Designing an antibody Fv against an EthD domain

The target was an EthD domain-containing protein from Sphingomonadaceae, possibly one domain of a larger protein. Its site was mostly helical, mixing charged side chains with a small hydrophobic patch.

Target sequence: MTVTVITLLKRRQGMSPQDFRAYYEGNHRKIGEAVLSGYATRYVRRYLTPMDGIDEPFDFDVVMEIDFPDEPTRDACFAALGDPQTLAMIVEDEEKLFDRSRIRTFTVTESASVMAR

Starting Fv: VH: EVQLQESGPSLVKPSQTLSLTCSVTGDSITNGSWSWIRKFPGNKLEYMGYINEEGDTDYHPSLKSRISITRDTSKNQYYLQLNSVTTEDTATYYCASDQEFVWGAGTTVTVSS VL: DIVLTQSPATLSVTPGDSVSLSCRASQSIFMFLHWYQQKSHESPRLLIKYAKTLQSGIPSRFSGSGSGTDFTLSINSVETEDFGMYFCQQDKDDIQTFGGGTKLEIK

Predicted complex (target, then binder):
Amino acid sequence: MTVTVITLLKRRQGMSPQDFRAYYEGNHRKIGEAVLSGYATRYVRRYLTPMDGIDEPFDFDVVMEIDFPDEPTRDACFAALGDPQTLAMIVEDEEKLFDRSRIRTFTVTESASVMAR
Amino acid sequence: EVQLQESGPSLVKPSQTLSLTCSVTGDSITNGSWSWIRKFPGNKLEYMGYINEEGDTDYHPSLKSRISITRDTSKNQYYLQLNSVTTEDTATYYCASDQEFVWGAGTTVTVSS
Amino acid sequence: DIVLTQSPATLSVTPGDSVSLSCRASQSIFMFLHWYQQKSHESPRLLIKYAKTLQSGIPSRFSGSGSGTDFTLSINSVETEDFGMYFCQQDKDDIQTFGGGTKLEIK
Repeated sequence: MTVTVITLLKRRQGMSPQDFRAYYEGNHRKIGEAVLSGYATRYVRRYLTPMDGIDEPFDFDVVMEIDFPDEPTRDACFAALGDPQTLAMIVEDEEKLFDRSRIRTFTVTESASVMAR
Repeated sequence: EVQLQESGPSLVKPSQTLSLTCSVTGDSITNGSWSWIRKFPGNKLEYMGYINEEGDTDYHPSLKSRISITRDTSKNQYYLQLNSVTTEDTATYYCASDQEFVWGAGTTVTVSS
Repeated sequence: DIVLTQSPATLSVTPGDSVSLSCRASQSIFMFLHWYQQKSHESPRLLIKYAKTLQSGIPSRFSGSGSGTDFTLSINSVETEDFGMYFCQQDKDDIQTFGGGTKLEIK
């Protein structure tokens, strides 16, 4: 059974959406892959574009998903992220691309409909 | 699955320019970073440089004066140019996806008169 | 420049032996260390990503350990197809570097 964690992320002030994506995929992603290796089965960055074309200040830029094989593995991963050296590295890089006051992380309960085509 | 294939001459004369092509299938070269790596006789590996998704490049300091990496996104190909080659540039040249850690088959280039 | 020093340069073993290959970085690279195998006339094949993550399709007899500056690739009960060259690679810096390699050969 897949266990999913969702994180909502906002780019820092003064950063364009293009520069944000370039930094995230070129730099911060590598940190994420390194610290999630051995725990996560999936690590996804979903970049959001408002359907109405309006960039509201309260919008998030990314929905980030991490999947784990089970809850014990998820919990072990987050415990490992709590290592002070690891956490400091993550936080230092987060300040380069995110508004850290806007980071919100959630566990997920999924209810799915079967859709006919 | 990403696949990379090098092509170009196997023999280049000293002082000439070495030009190689990497043809990529299974992914767009606008995704992630794409590199050139060479293996010298004696099995020493050297990371020559890369081109990233925005088309920006950076190169090994020892090569900066004579290397160029470029791309053609419409052909999904990227290129190596190494100017003013010497016999010390004899090596097997690989292109590689830095994000997927996948290498091409490699092409051996000999620099000899 | 981050220098990776691999040891030993050559390791002669009999199939069935267990071995450890060392890679040491000149400065901390956290977990940004990867292990490759290269057999004669083949391109390098990724075995271990981020110090210890075994790649899909790689036999479970391979494992990686370490962080910071000292890293180890272990092969439990070497098989005949395992002989060849082994390289470590760091990508903490944008311009990556490689170790000098360890040749695993039949005794």

All structures and outcomes here were computed rather than measured, so every effect on binding is a prediction. Antibody residues carry HC (heavy chain) or LC (light chain) and are numbered sequentially along each chain; unprefixed residues belong to the target.

Initially, LC Phe30 covered Val35 and Met89, while LC Phe32 lay against Lys30, Ile31 and Ala34. LC Tyr50 hydrogen-bonded to Glu33, and LC Asp91 made a backbone hydrogen bond with Lys30. HC Glu54 touched Ala22, and HC Gln99 touched Arg29. Each trial was compared with the parent, the best design up to that point.

Trial 1. HC Glu53Phe (CDR-H2) with LC Phe30Ile (CDR-L1) was predicted to be neutral. The new ring packed against Arg21 and Glu25, where the glutamate had only grazed the helix, while LC Ile30 kept Met89 but lost Val35. A gain and a loss may have cancelled, and the parent stayed.

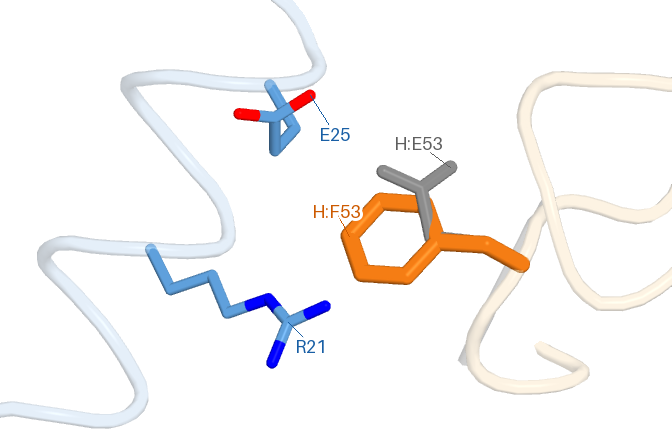
HC Glu53Phe beside Arg21 and Glu25, with the old binder overlaid on the new pose (old side chain gray, new orange, target blue). The close-ups each come from a single predicted structure, whose polar contacts are dashed; the discussion ignores those that don't recur across predictions.

Trial 2. LC Phe32Tyr with LC Asp91Glu (CDR-L3) was predicted to be strongly deleterious. No reliable binding pose emerged. Both original residues contacted Lys30, so an added hydroxyl and a longer acid may have crowded that spot.

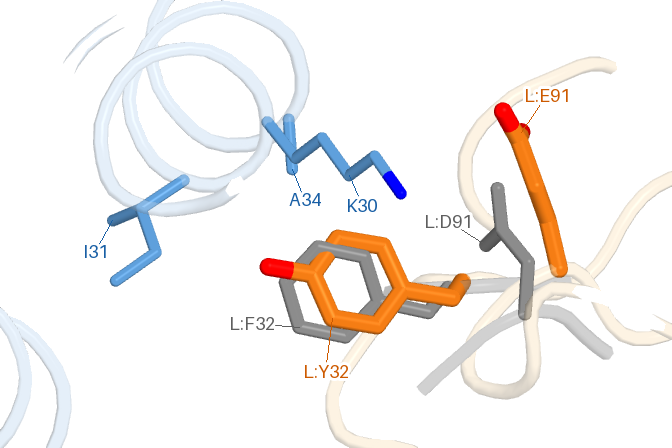
LC Phe32Tyr and LC Asp91Glu near Lys30, Ile31 and Ala34.

Trial 3. Combining LC Phe32Asp and LC Tyr50Ile (CDR-L2) was also predicted to be highly deleterious. The Fv could not be placed with confidence. The pair removed two rings that packed on the helix, put a charge near nonpolar Ile31 and Ala34, and eliminated the hydroxyl available to Glu33.

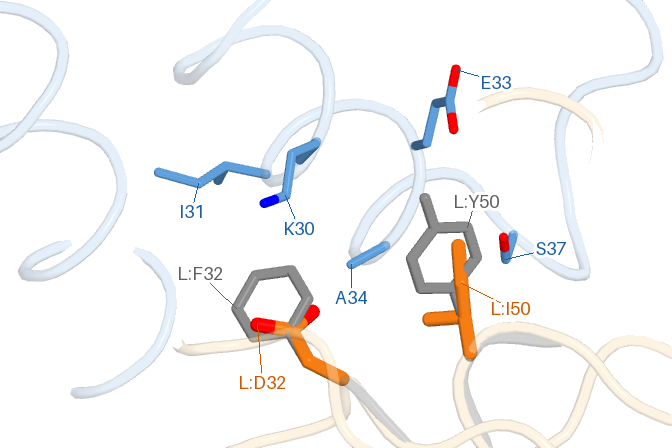
LC Tyr50Ile and LC Phe32Asp overlaid on the earlier pose, near Lys30, Ile31, Glu33, Ala34 and Ser37.

Trial 4. HC Gln99Asn (CDR-H3) with LC Phe32Ile was predicted to be strongly beneficial, and this design became the parent. HC Asn99 only brushed Arg29, and LC Ile32 retained just Lys30 of the ring's partners. However, LC Asp91 now packed against Lys30 and formed a salt bridge with it. The smaller neighbor may have made room for that pairing, though neither replacement was tested alone.

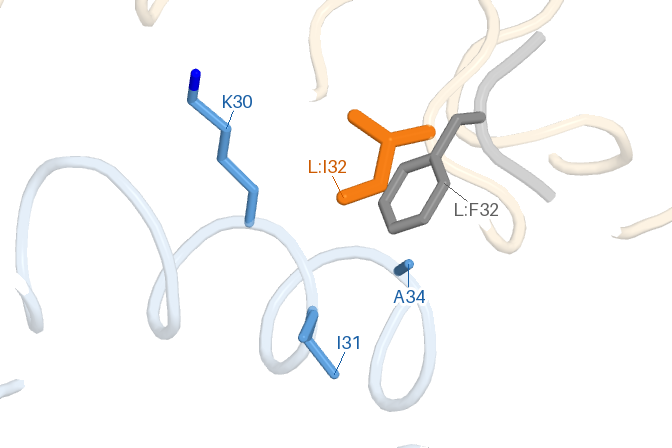
LC Phe32Ile beside Lys30, Ile31 and Ala34.

Trial 5. For LC Phe30Leu with LC Tyr50Arg, the prediction was strongly deleterious. The model found no dependable pose. Arginine could in principle pair with Glu33, but it lacked the tyrosine ring that lay across Lys30, Glu33 and Ala34, and it risked repulsion from Lys30.

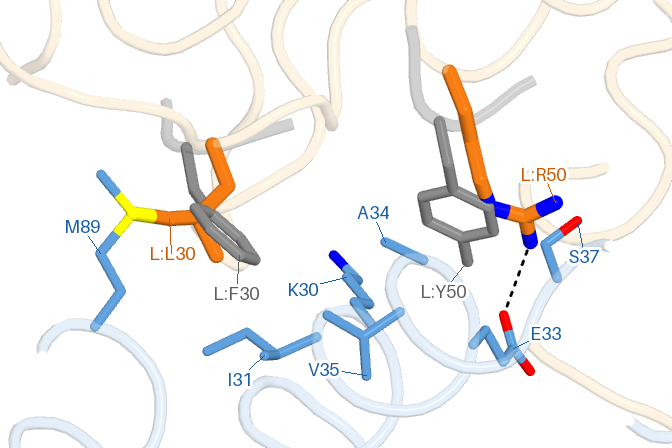
LC Tyr50Arg and LC Phe30Leu near Lys30, Glu33, Ala34, Val35 and Met89.

Trial 6. LC Phe30His with LC Asp93Asn (CDR-L3) was predicted to be deleterious. Histidine held Met89 but lost Val35, and its polar ring probably suited this hydrophobic patch less well. LC position 93 hardly reached Lys30 before or after, although it gave up a complementary charge.

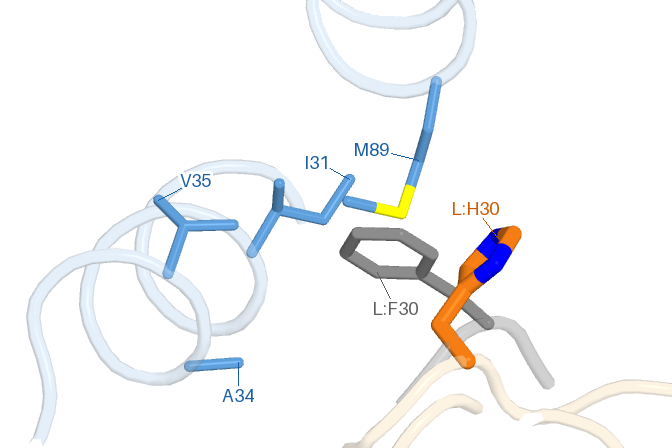
LC Phe30His near Ile31, Ala34, Val35 and Met89.

Trial 7. A deleterious effect was predicted for LC Tyr50Phe with LC Asp93Trp. Phenylalanine still covered Glu33 and Ala34, but both the hydrogen bond to Glu33 and the packing on Lys30 disappeared. Tryptophan only skimmed Lys30, so the missing hydroxyl was the likelier cause.

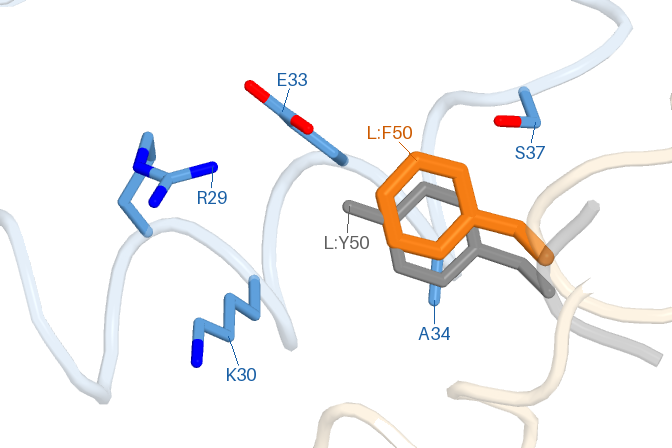
LC Tyr50Phe beside Lys30, Glu33 and Ala34.

Trial 8. LC Phe30Leu with LC Tyr50Met was predicted to be severely deleterious. The modeled placement was uncertain. Flexible methionine offered neither a flat ring nor a hydrogen-bond donor for Glu33, although the accompanying leucine could also have contributed.

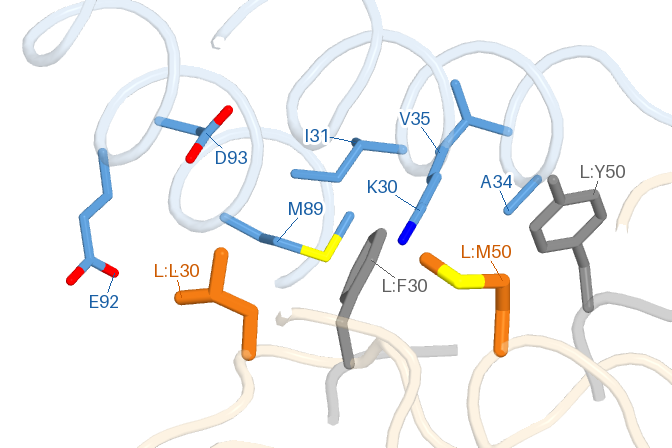
LC Tyr50Met and LC Phe30Leu near Lys30, Ile31, Ala34, Val35 and Met89.

Trial 9. LC Ile32Leu and LC Asp93Pro together were predicted to be neutral. Leucine kept Lys30 and added Ile31, while proline rested on Asn27. These extra contacts brought no clear advantage, and the parent was retained.

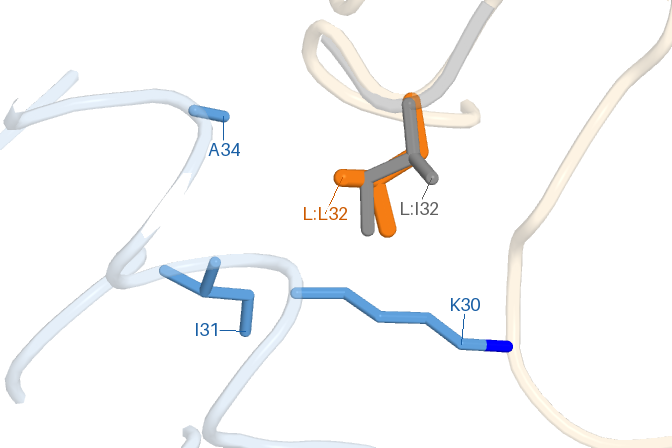
LC Ile32Leu beside Lys30, Ile31 and Ala34.

Trial 10. Pairing HC Asn99Leu with LC Phe30Val was predicted to be strongly deleterious. HC Leu99 made no lasting contact, where asparagine had brushed Arg29. The short valine kept Met89 but lost Val35, which LC Met31 picked up. These modest changes did not explain the size of the effect.

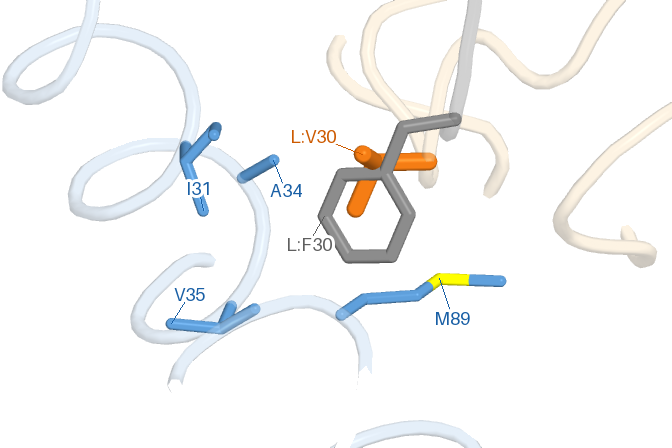
LC Phe30Val near Ile31, Ala34, Val35 and Met89.

Trial 11. LC Asp91Tyr with LC Asp93Glu was predicted to be highly deleterious. Tyrosine preserved the packing and backbone hydrogen bond with Lys30 but could not form the salt bridge, and LC Glu93 remained peripheral. LC Asp94 paired with Lys30 instead, suggesting that the position of the acid mattered as well as its charge.

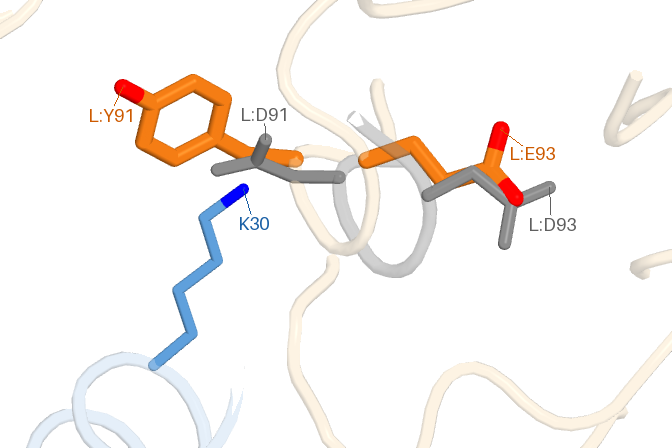
LC Asp91Tyr and LC Asp93Glu near Lys30.

Trial 12. The prediction for HC Glu54Arg with LC Tyr50Ile was strongly deleterious. No trustworthy pose was obtained. In the parent, HC Glu54 formed a salt bridge with Arg21, so the reversal would bring like charges together. Isoleucine also removed the ring and hydroxyl facing Glu33, and either change could have been responsible.

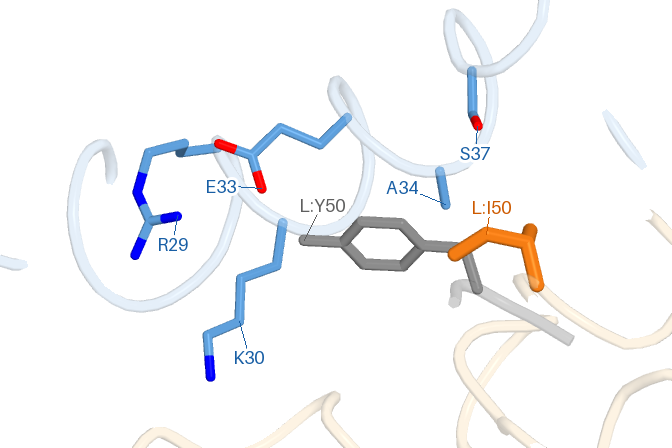
LC Tyr50Ile near Lys30, Glu33 and Ala34.

Trial 13. LC Ile32Leu with LC Tyr50His was predicted to be deleterious. Leucine still packed on Lys30. Histidine covered Glu33 and Ala34 but lost the hydrogen bond and the Lys30 contact, and the LC Asp91 salt bridge also vanished. Since leucine had been tolerated in trial 9, the shorter ring was the more probable cause.

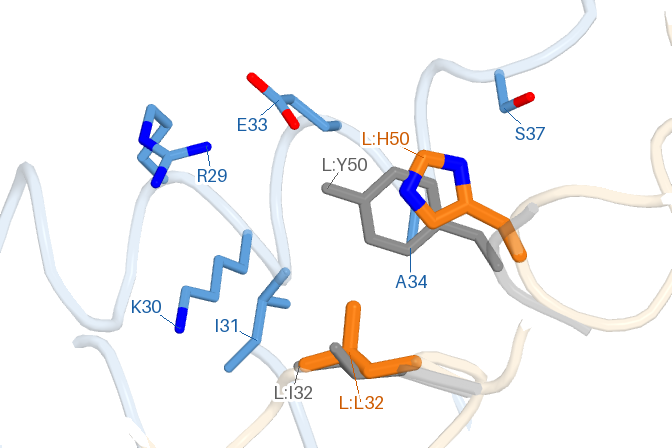
LC Tyr50His and LC Ile32Leu near Lys30, Ile31, Glu33 and Ala34.

Trial 14. LC Phe30Tyr plus LC Ile32Trp was predicted to be severely deleterious. The pose shifted, with tryptophan lying on Ile31, Ala34 and Met89 instead of Lys30, and LC Tyr30 losing Val35. LC Tyr50 gained Ser37 but lost its Glu33 hydrogen bond, while LC Asp91 lost its packing and backbone bond with Lys30. The added bulk probably displaced these anchors.

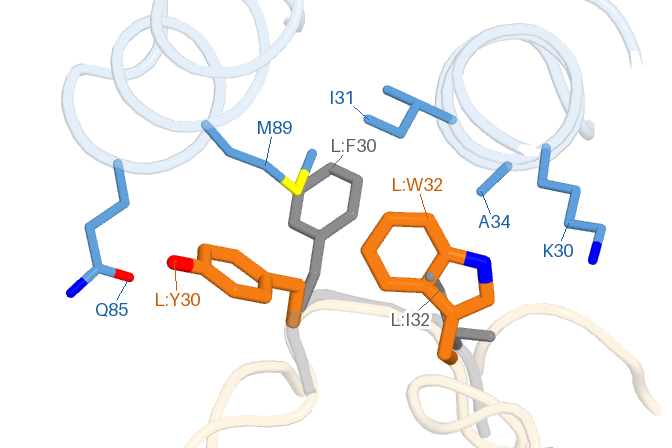
LC Phe30Tyr and LC Ile32Trp near Lys30, Ile31, Ala34 and Met89, with the old binder overlaid on the new pose.

Trial 15. A strongly deleterious effect was predicted for LC Met31Trp (CDR-L1) with LC Asp91Tyr. The complex could not be modeled confidently. A bulky ring replaced a methionine that had just reached Ala34, and, as in trial 11, Lys30 was deprived of its acidic partner at LC position 91.

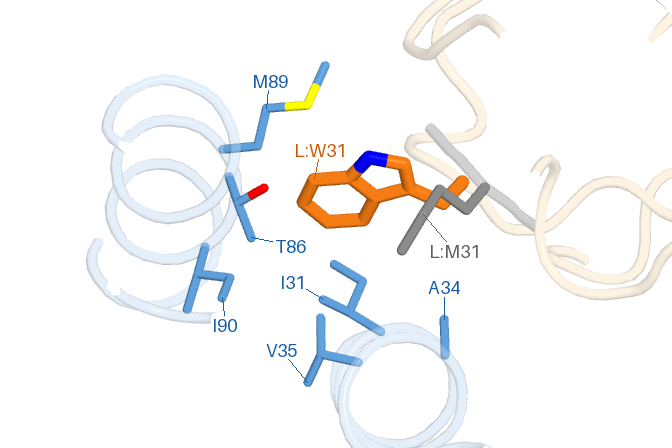
LC Met31Trp near Ile31, Ala34, Val35 and Met89.

Trial 16. HC Ser33Phe (CDR-H1) with LC Asp94Thr (CDR-L3) was predicted to be beneficial, giving a new parent. The serine had made no persistent contact, whereas phenylalanine packed against Glu25 and Gly26. Threonine also settled onto Gly26, which the aspartate had only grazed. Glycine leaves the helix backbone exposed, so both replacements may have helped cover an open surface.

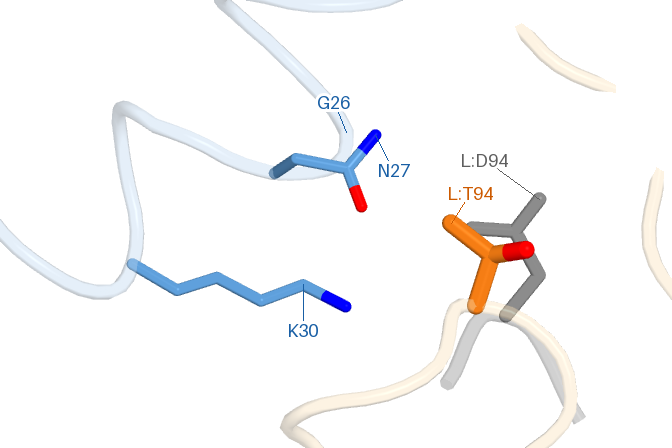
LC Asp94Thr near Gly26, Asn27 and Lys30.

Trial 17. HC Glu53Tyr with LC Phe30Leu was predicted to be beneficial and was carried forward. In this parent, HC Glu53 formed a salt bridge with Arg21 but sat close to the like-charged Glu25. Tyrosine packed against both, plausibly relieving the repulsion. Leucine kept Met89 and exchanged Ala34, Val35 and Thr86 for Ile31, while LC Met31 gained Met89 and LC Ile32 lost a contact it had acquired with Ile31. The leucine's acceptance here suggested that the LC Tyr50 replacements drove the outcomes of trials 5 and 8.

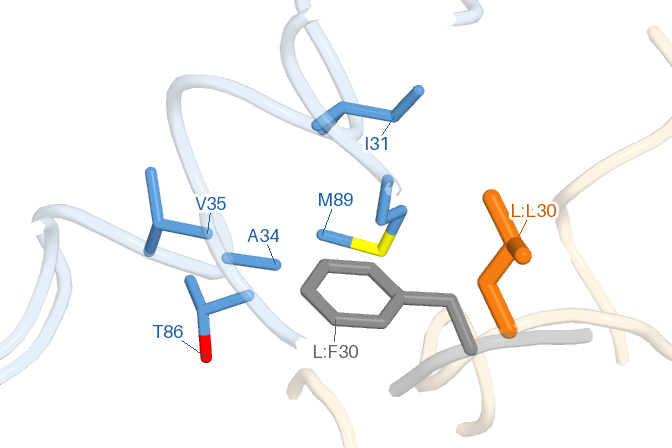
LC Phe30Leu near Ile31, Ala34, Val35, Thr86 and Met89.

The trial 17 design was the best overall, with a confidently modeled interface and a large predicted improvement over the start. It carried HC Ser33Phe, HC Glu53Tyr, HC Gln99Asn, LC Phe30Leu, LC Phe32Ile and LC Asp94Thr.

Final Fv: VH: EVQLQESGPSLVKPSQTLSLTCSVTGDSITNGFWSWIRKFPGNKLEYMGYINYEGDTDYHPSLKSRISITRDTSKNQYYLQLNSVTTEDTATYYCASDNEFVWGAGTTVTVSS VL: DIVLTQSPATLSVTPGDSVSLSCRASQSILMILHWYQQKSHESPRLLIKYAKTLQSGIPSRFSGSGSGTDFTLSINSVETEDFGMYFCQQDKDTIQTFGGGTKLEIK

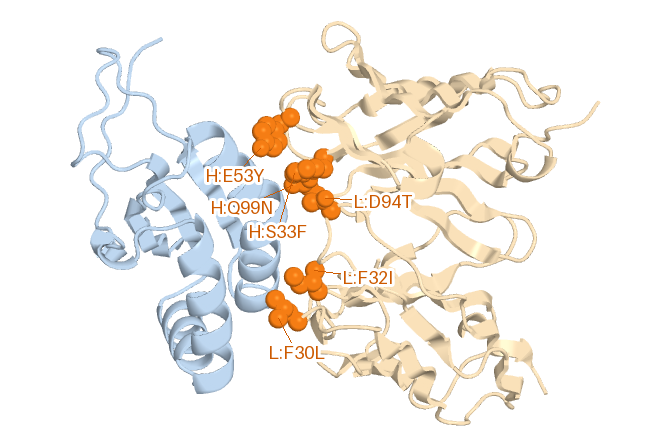
The final complex, with the target pale blue, the binder pale orange and the side chains that differ from the start as orange spheres.

Because replacements came in pairs, the preferences at single positions remain inferences. At the center of the site, the predictions favored LC Asp91 paired with Lys30, a medium aliphatic side chain at LC position 32, and LC Tyr50 supplying both a ring and a hydroxyl to Glu33. The patch around Met89 suited leucine or phenylalanine at LC position 30, supported by LC Met31. Along Arg21, Glu25 and Gly26, they favored aromatic rings at HC positions 33 and 53, an acid at HC position 54 and a compact threonine at LC position 94. They argued against replacing LC Tyr50 or LC Asp91, adding bulk or charge at LC position 32, placing polar rings at LC position 30, and facing Arg21 with a positive charge.